Side-chain replacements in a minibinder against LptC

Target, the LPS export ABC transporter periplasmic protein LptC from an unclassified member of the Elusimicrobiota: MGLKQYKLLILFLLFILSCNTNSINNVEKTQDNTPSPPEQVLNKFSAYGTKEGKKIWYLTAEKAYVYESKNIALLEKFNVKFFKTDKNTNLPTNQISSVIKSNKGEMDIGKNDFHTIGKTTVITADNEILECEDLKYVDREKKIFTDSSVVITRKDSVIKGKGLEATPDLSSVIVKNNRVEIKK

Starting binder, 89 residues: GEYLTEVVVPGLRRFRIHYEIYRDGNTVVLLSEFSEEPLERLPETEEERERVRRARRELFRRWREEVRRRVRELRDYEDLDPDIYFELQ

Structure prediction before any mutation:
């Protein structure tokens, strides 16, 4: 166990660290406003929420940029199917009650919340249509929200406002209007 | 003041507009919130769906008429004192 063995052991450890560091540091540095690279890129992303093993909703996207350390997925061309609840069992069925569609969005993977970024449509099984410029789904409340302008189109009516709280199937809806000033 | 316009289709749906209308200087201000909610069940026949649609239209018709009347009342009170301006000038 002389000084030669100790020197060889130190040199071997330093050599291993140098090789690993060089392999890790092969990334070019660029100074621009480009967002940080995602930790994972998925094609055909999917997620779902359940109640007693039955799906409440099913989210799919053509592409997802996952930041797992932040519990965030950025979504491209995604939709969310919501399923009807059986009134006797209070459990989800396989029948679709509504579909939310948007070209961009963000999912909070930890909470199962999501919000759309840009033009959003919700289409119900009864062909009722909600249009808005952003929409947030809060899974704990089972509700959708927006502060943007909304248009709800039904068979023979159109309701316009700014601000909405609703169930995803639009069976319960609150539409807010802005302050309107009526001059003399 | 604060007001409510409501139409109910028994057992099927409740429609409401909560609104506030008041004078603020020379301006009449209207704030409103529309809501609809299911009651015991959703409509199951085309006749029931048509009743719900008619009730929604009736709600907005009544609300518009109420707002027009209240706006007129707020403006009429101010318009009844034009001579005070001539006396003070």

The binder's third strand pairs, backbone to backbone, with the target between Val173 and Ile182. Its helix lies over the target's charged Arg154, Lys155 and Asp156 and hydrophobic Ile159. Residues numbered above 89 belong to the target, and the rest to the binder unless labelled otherwise.

All structures and outcomes here come from computed models and comparisons between them, not from measurement. Each step modifies the incumbent, the best design so far, and is judged against it.

Is V29N/F34L an improvement over the starting design in predicted binding?

Prediction: No, it is on par, and neither replacement is kept. In the pairing strand, Asn29 gives up valine's contact with target Arg179. Leu34 retains phenylalanine's packing against Ile159 and backbone bond to Val175, and reaches Asn178 as the binder shifts. Another sizeable hydrophobic side chain seems acceptable at 34.

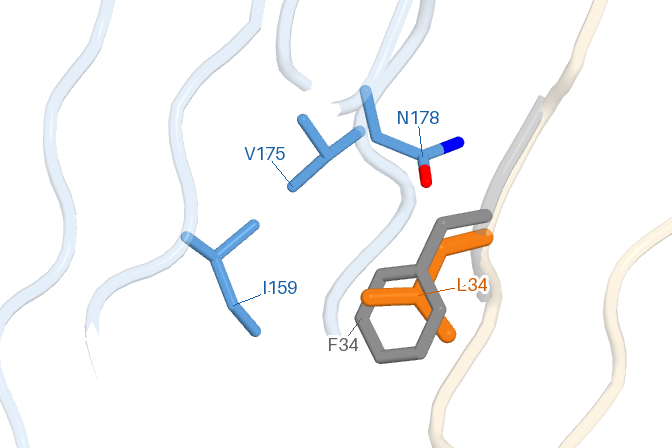
F34L beside target Ile159, Val175 and Asn178, with the old side chain gray, the new one orange and target residues blue. The close-ups each come from a single predicted structure, whose polar contacts are dashed; the text follows the consensus of the predictions, so the two can differ.

If E36Y were made, would predicted binding suffer?

Prediction: Yes, severely, so the incumbent stays. Glu36 forms a salt bridge with target Arg154 and a backbone bond with Val173. With tyrosine there, the binder cannot be placed reliably, suggesting that the charge pair anchors this end of the strand or that the ring fits poorly.

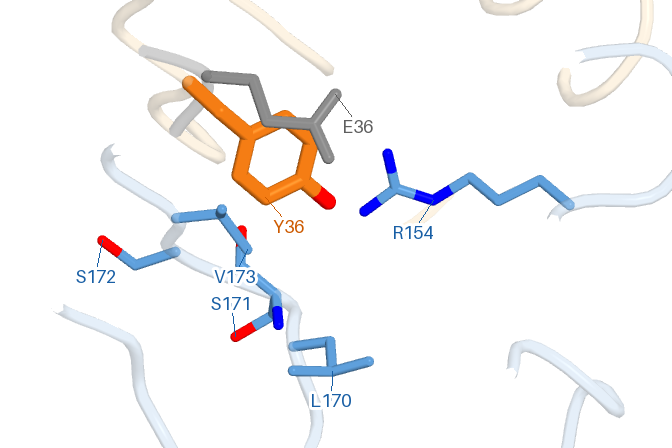
E36Y laid onto the earlier design's pose, near target Arg154, Ser172 and Val173.

Would E33K/F60Y tighten or loosen the modelled grip?

Prediction: Neither, likely, and the incumbent stands. On the strand, Lys33 still touches target Ile174 but loses glutamate's contact with Lys176. On the helix, Tyr60 rests against Ile159 as phenylalanine does. Together, the charge reversal and added hydroxyl appear tolerated.

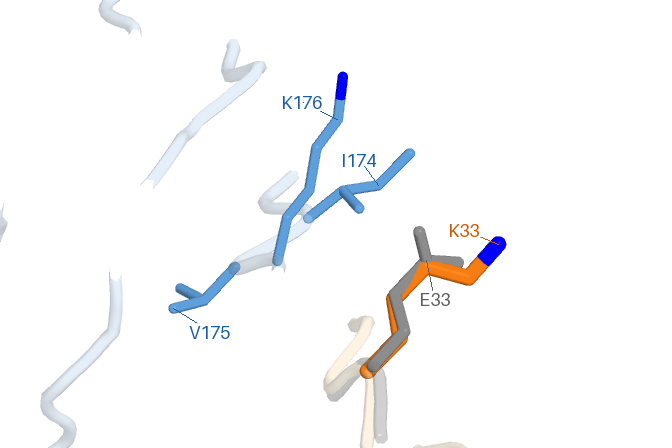
E33K with target Ile174, Val175 and Lys176.

Does D79R improve on the incumbent's predicted binding?

Prediction: Yes, it is an improvement and becomes the incumbent. Neither aspartate nor arginine at this loop position makes a lasting contact with the target, so the contacts do not explain the gain.

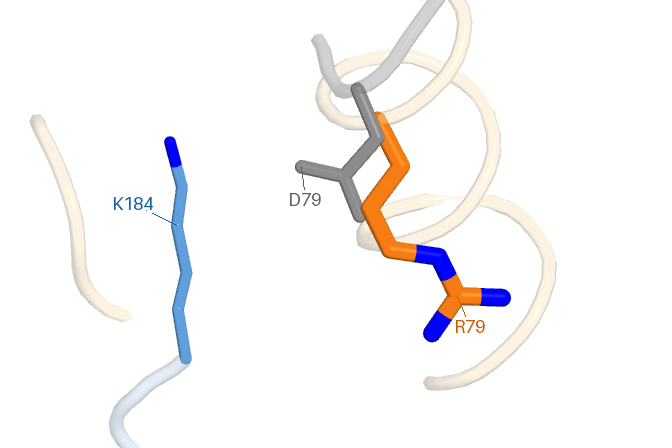
D79R with target Lys184.

Would computed binding suffer under E87P/L88Y?

Prediction: No, it is expected to improve greatly, and both replacements carry forward. The old residues, in the binder's tail, have no stable hold on the target. Now Pro87 makes a backbone hydrogen bond with Lys160, Tyr88 lies against Ile159, and nearby Ile84 meets Ile182. Proline may stiffen the tail while the ring covers hydrophobic surface, but this step cannot divide the credit.

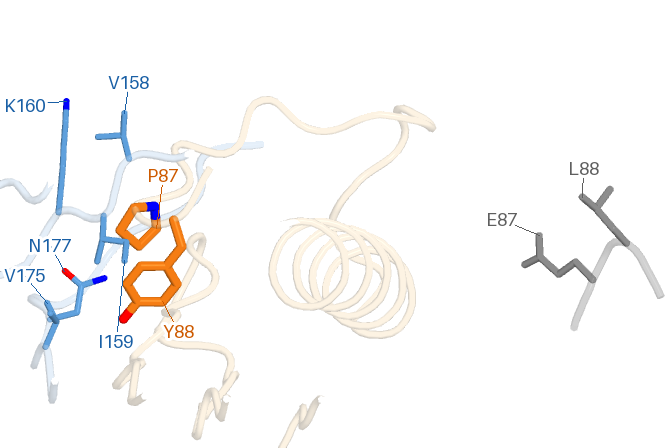
E87P/L88Y near target Val158, Ile159 and Lys160, with the old binder laid onto the new pose.

Would P38Y/P87D tighten or loosen the predicted grip?

Prediction: Loosen it sharply, and the pair is dropped. In the incumbent, Pro38 sits against target Ser172 and Pro87 bonds to the Lys160 backbone. The variant has no dependable docked position. Losing either rigid proline could be responsible, as could the added bulk or charge.

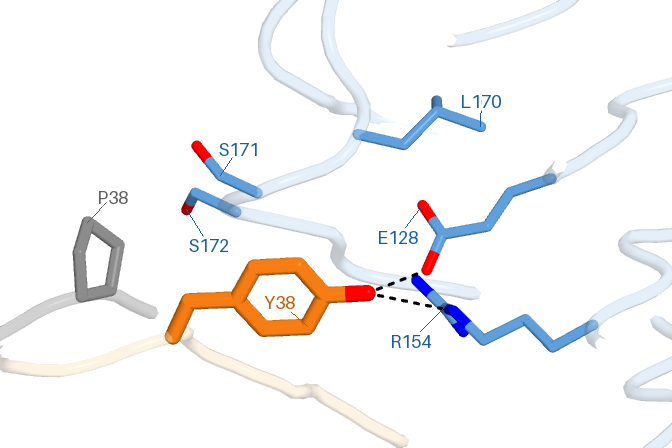
P38Y with target Arg154, Leu170, Ser171 and Ser172.

Is E36Y/E44Q expected to bind better than the incumbent?

Prediction: No, it is a large setback. The replacements remove the acids that pair strand residue Glu36 with target Arg154 and loop residue Glu44 with target Lys87, and the binder's placement becomes uncertain. E36Y alone does similar damage to the starting design, so the cost of Gln44 is unknown.

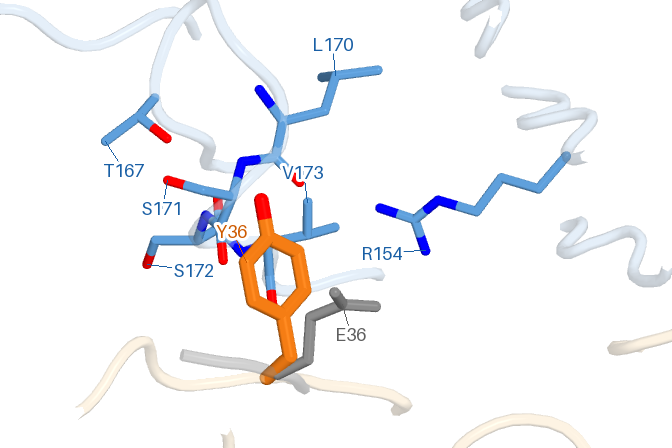
E36Y superimposed on the earlier pose, among target Arg154, Leu170 and Val173.

If F34E were made, would modelled binding suffer?

Prediction: Yes, badly. Phe34 nestles against target Ile159 and Val175, whereas the glutamate variant yields no trustworthy arrangement of the complex. Since leucine is tolerated here, the likely problem is burying a charge against hydrophobic side chains, more than losing the ring.

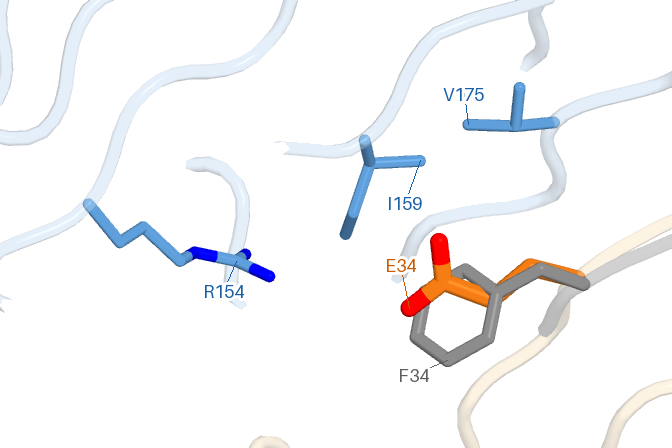
F34E laid onto the earlier pose, with target Arg154, Ile159 and Val175.

Would R49K/Y77D tighten or loosen the computed grip?

Prediction: Tighten it, and this variant becomes the incumbent. On the helix, Arg49 only grazes target Asp126, while Lys49 settles against it in a salt bridge. Loop position 77 has no persistent target contact before or after. The new charge pair is a plausible cause, though neither replacement is tested alone.

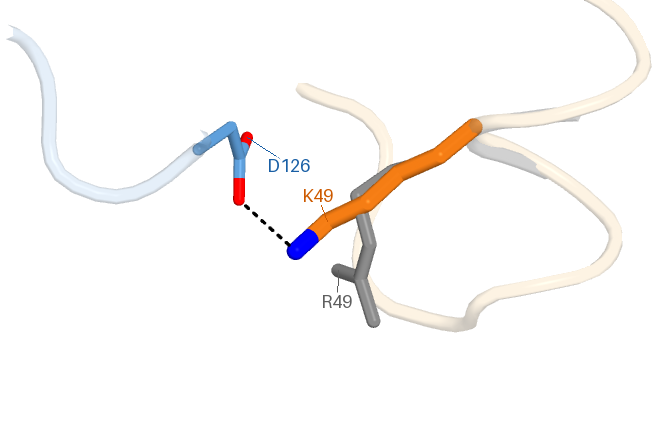
R49K with target Asp126.

Is P87E/Y88I an improvement in predicted binding?

Prediction: No, it falls far behind. Glu87 exchanges proline's backbone bond with target Lys160 for a salt bridge to the same residue. The incumbent's Tyr88 contacts Ile159 and hydrogen-bonds to Asn178, but Ile88 merely brushes the target. A new charge pair apparently cannot make up for a well-seated tail.

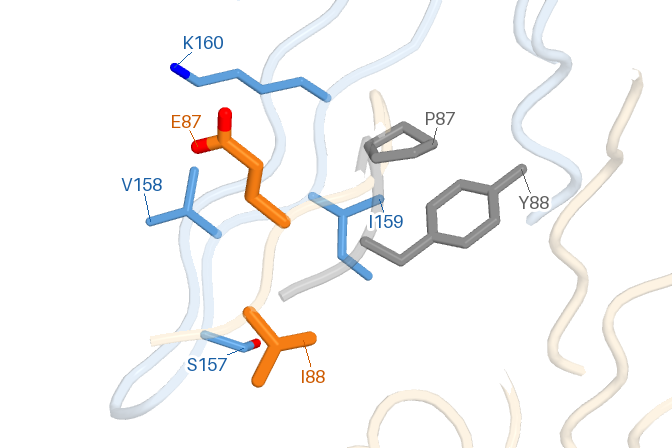
P87E/Y88I beside target Ser157 through Lys160, with the old binder laid onto the new pose.

With P38T/R56Y in place, would predicted binding suffer?

Prediction: Yes, heavily. Thr38 trades proline's contact with target Ser172 for hydrogen bonds to Ser171. On the helix, Tyr56 meets Ser157 and Ile159, replacing an arginine close to the like-charged Arg154. These changes look favorable and do not explain the result, though lost packing of Lys49 against Asp126 and Arg53 against Asp156 may contribute.

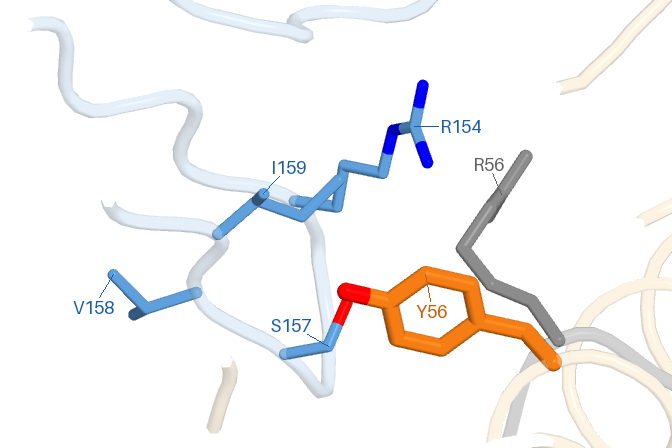
R56Y with target Arg154, Ser157, Val158 and Ile159.

Would L31Y/P87D strengthen or weaken the modelled hold?

Prediction: Weaken it greatly. Tyr31 keeps leucine's contact with target Arg179 and adds a hydrogen bond. Asp87 retains the Lys160 backbone bond but loses proline's contact with Asn178. Meanwhile, binder Ser32 switches its backbone partner from Asn178 to Asn177, and Leu30 stops packing against Val180. The strand may be less well seated, through either replacement.

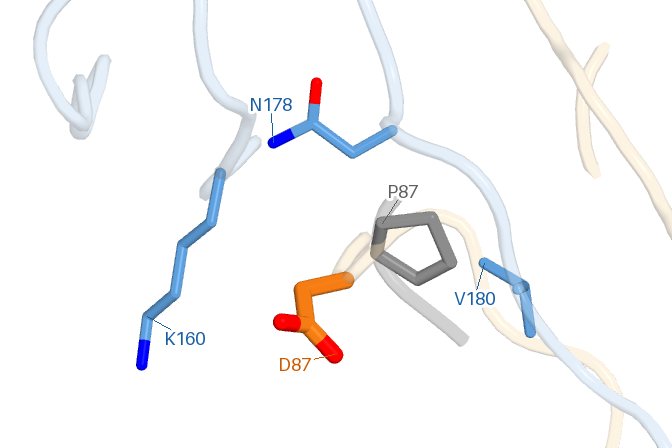
P87D with target Lys160, Asn178 and Val180.

Does F34V/R53Y surpass the incumbent in computed binding?

Prediction: No, it is a step backward. Val34 loses both the Ile159 packing and the Val175 backbone bond, only skimming target Ile174. On the helix, Tyr53 gives up arginine's contacts with Lys155 and Asp156. Valine may be too short to reach where phenylalanine and leucine do, although position 53 could share the blame.

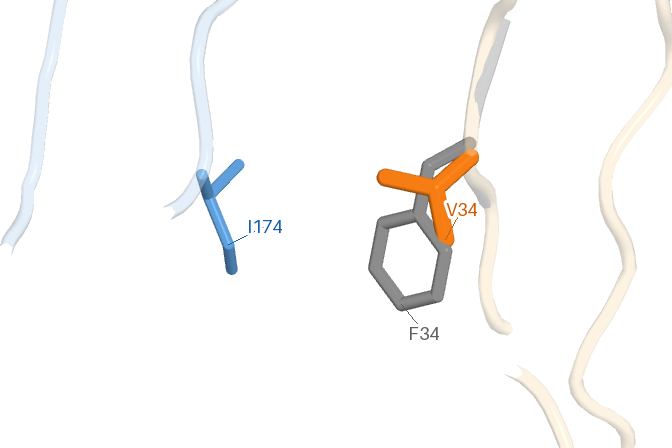
F34V near target Ile174, with the old binder laid onto the new pose.

If E44A/Y88W were made, would predicted binding suffer?

Prediction: Yes, by a wide margin. Ala44 cannot form glutamate's salt bridge with target Lys87. Trp88 still covers Ile159 and Asn178, but hydrogen-bonds to the Lys160 backbone instead of Asn178. With the aromatic packing preserved, the missing charge pair is a reasonable suspect, though the larger ring may also cost something.

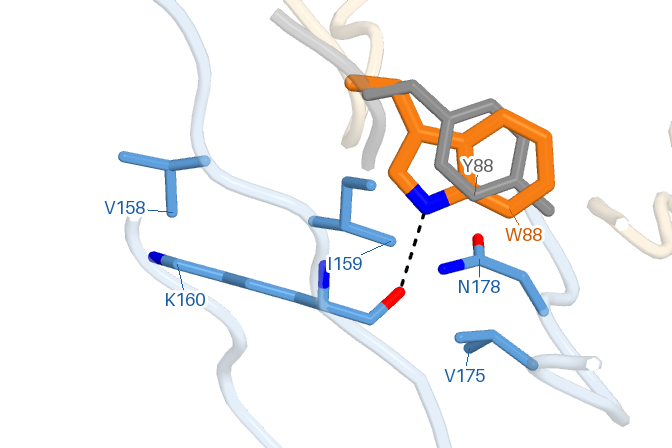
Y88W with target Ile159, Lys160 and Asn178.

Would L30F/E44Y tighten or loosen the expected grip?

Prediction: Loosen it a great deal. Phe30 keeps leucine's contacts with target Val180 and also reaches Ile182, while Tyr44 forfeits the bridge to target Lys87. The binder shifts, and its Val28 and Glu33 lose their packing against Ile182 and Ile174. Extra bulk on the strand, the lost charge or both may account for this.

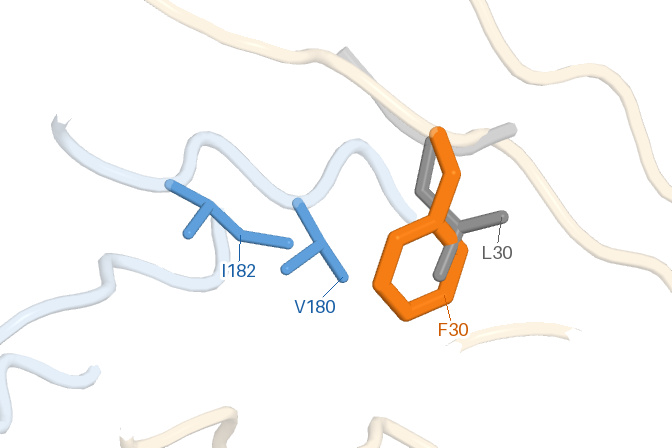
L30F beside target Val180 and Ile182, with the old binder laid onto the new pose.

Is E37I/Y88R an improvement in modelled binding?

Prediction: No, it is much worse. Strand position 37 makes only glancing contact near target Ser172 with either side chain. Arg88 loses tyrosine's hold on Ile159 and Asn178, and packing elsewhere thins. A flexible, charged side chain probably suits this partly hydrophobic patch poorly, although its effect is not isolated.

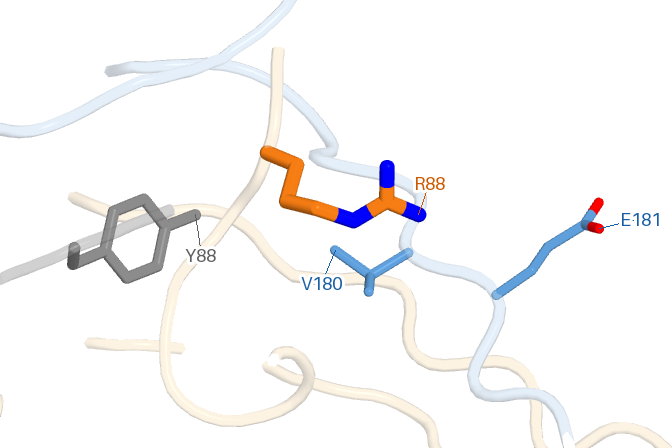
Y88R with target Val180 and Glu181, the old binder laid onto the new pose.

The best design overall carries R49K/Y77D/D79R/E87P/L88Y. Its interface is modelled with confidence, and it is predicted to bind far better than the start.

Final sequence: GEYLTEVVVPGLRRFRIHYEIYRDGNTVVLLSEFSEEPLERLPETEEEKERVRRARRELFRRWREEVRRRVRELRDDERLDPDIYFPYQ

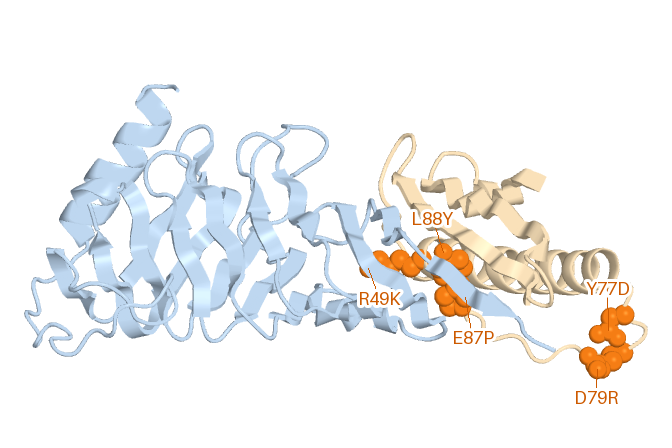
The whole final complex, with the target pale blue, the binder pale orange and side chains that differ from the start as orange spheres.

Against this target, the predictions favor a binder strand whose positions 28, 30, 32, 34 and 36 pair with the target backbone from Ile182 to Val173. Position 34 does best with a hydrophobic side chain long enough to reach Ile159, such as phenylalanine or leucine, and helix position 60 meets the same residue with phenylalanine or tyrosine. A tail bearing Pro87 and Tyr88 adds backbone bonding to Lys160 and contacts with Ile159 and Asn178. Around this core, the favored design matches charges: Glu36 with target Arg154, Glu44 with target Lys87, Lys49 with target Asp126 and Arg57 with target Asp156.

The predictions argue most directly against glutamate at 34 and tyrosine at 36. Paired replacements also suggest, less certainly, avoiding valine at 34, an acid at 87, and the loss of Pro38, Glu44 or Tyr88. An added hydrogen bond or salt bridge is no assurance of better predicted binding when existing packing is lost along with it.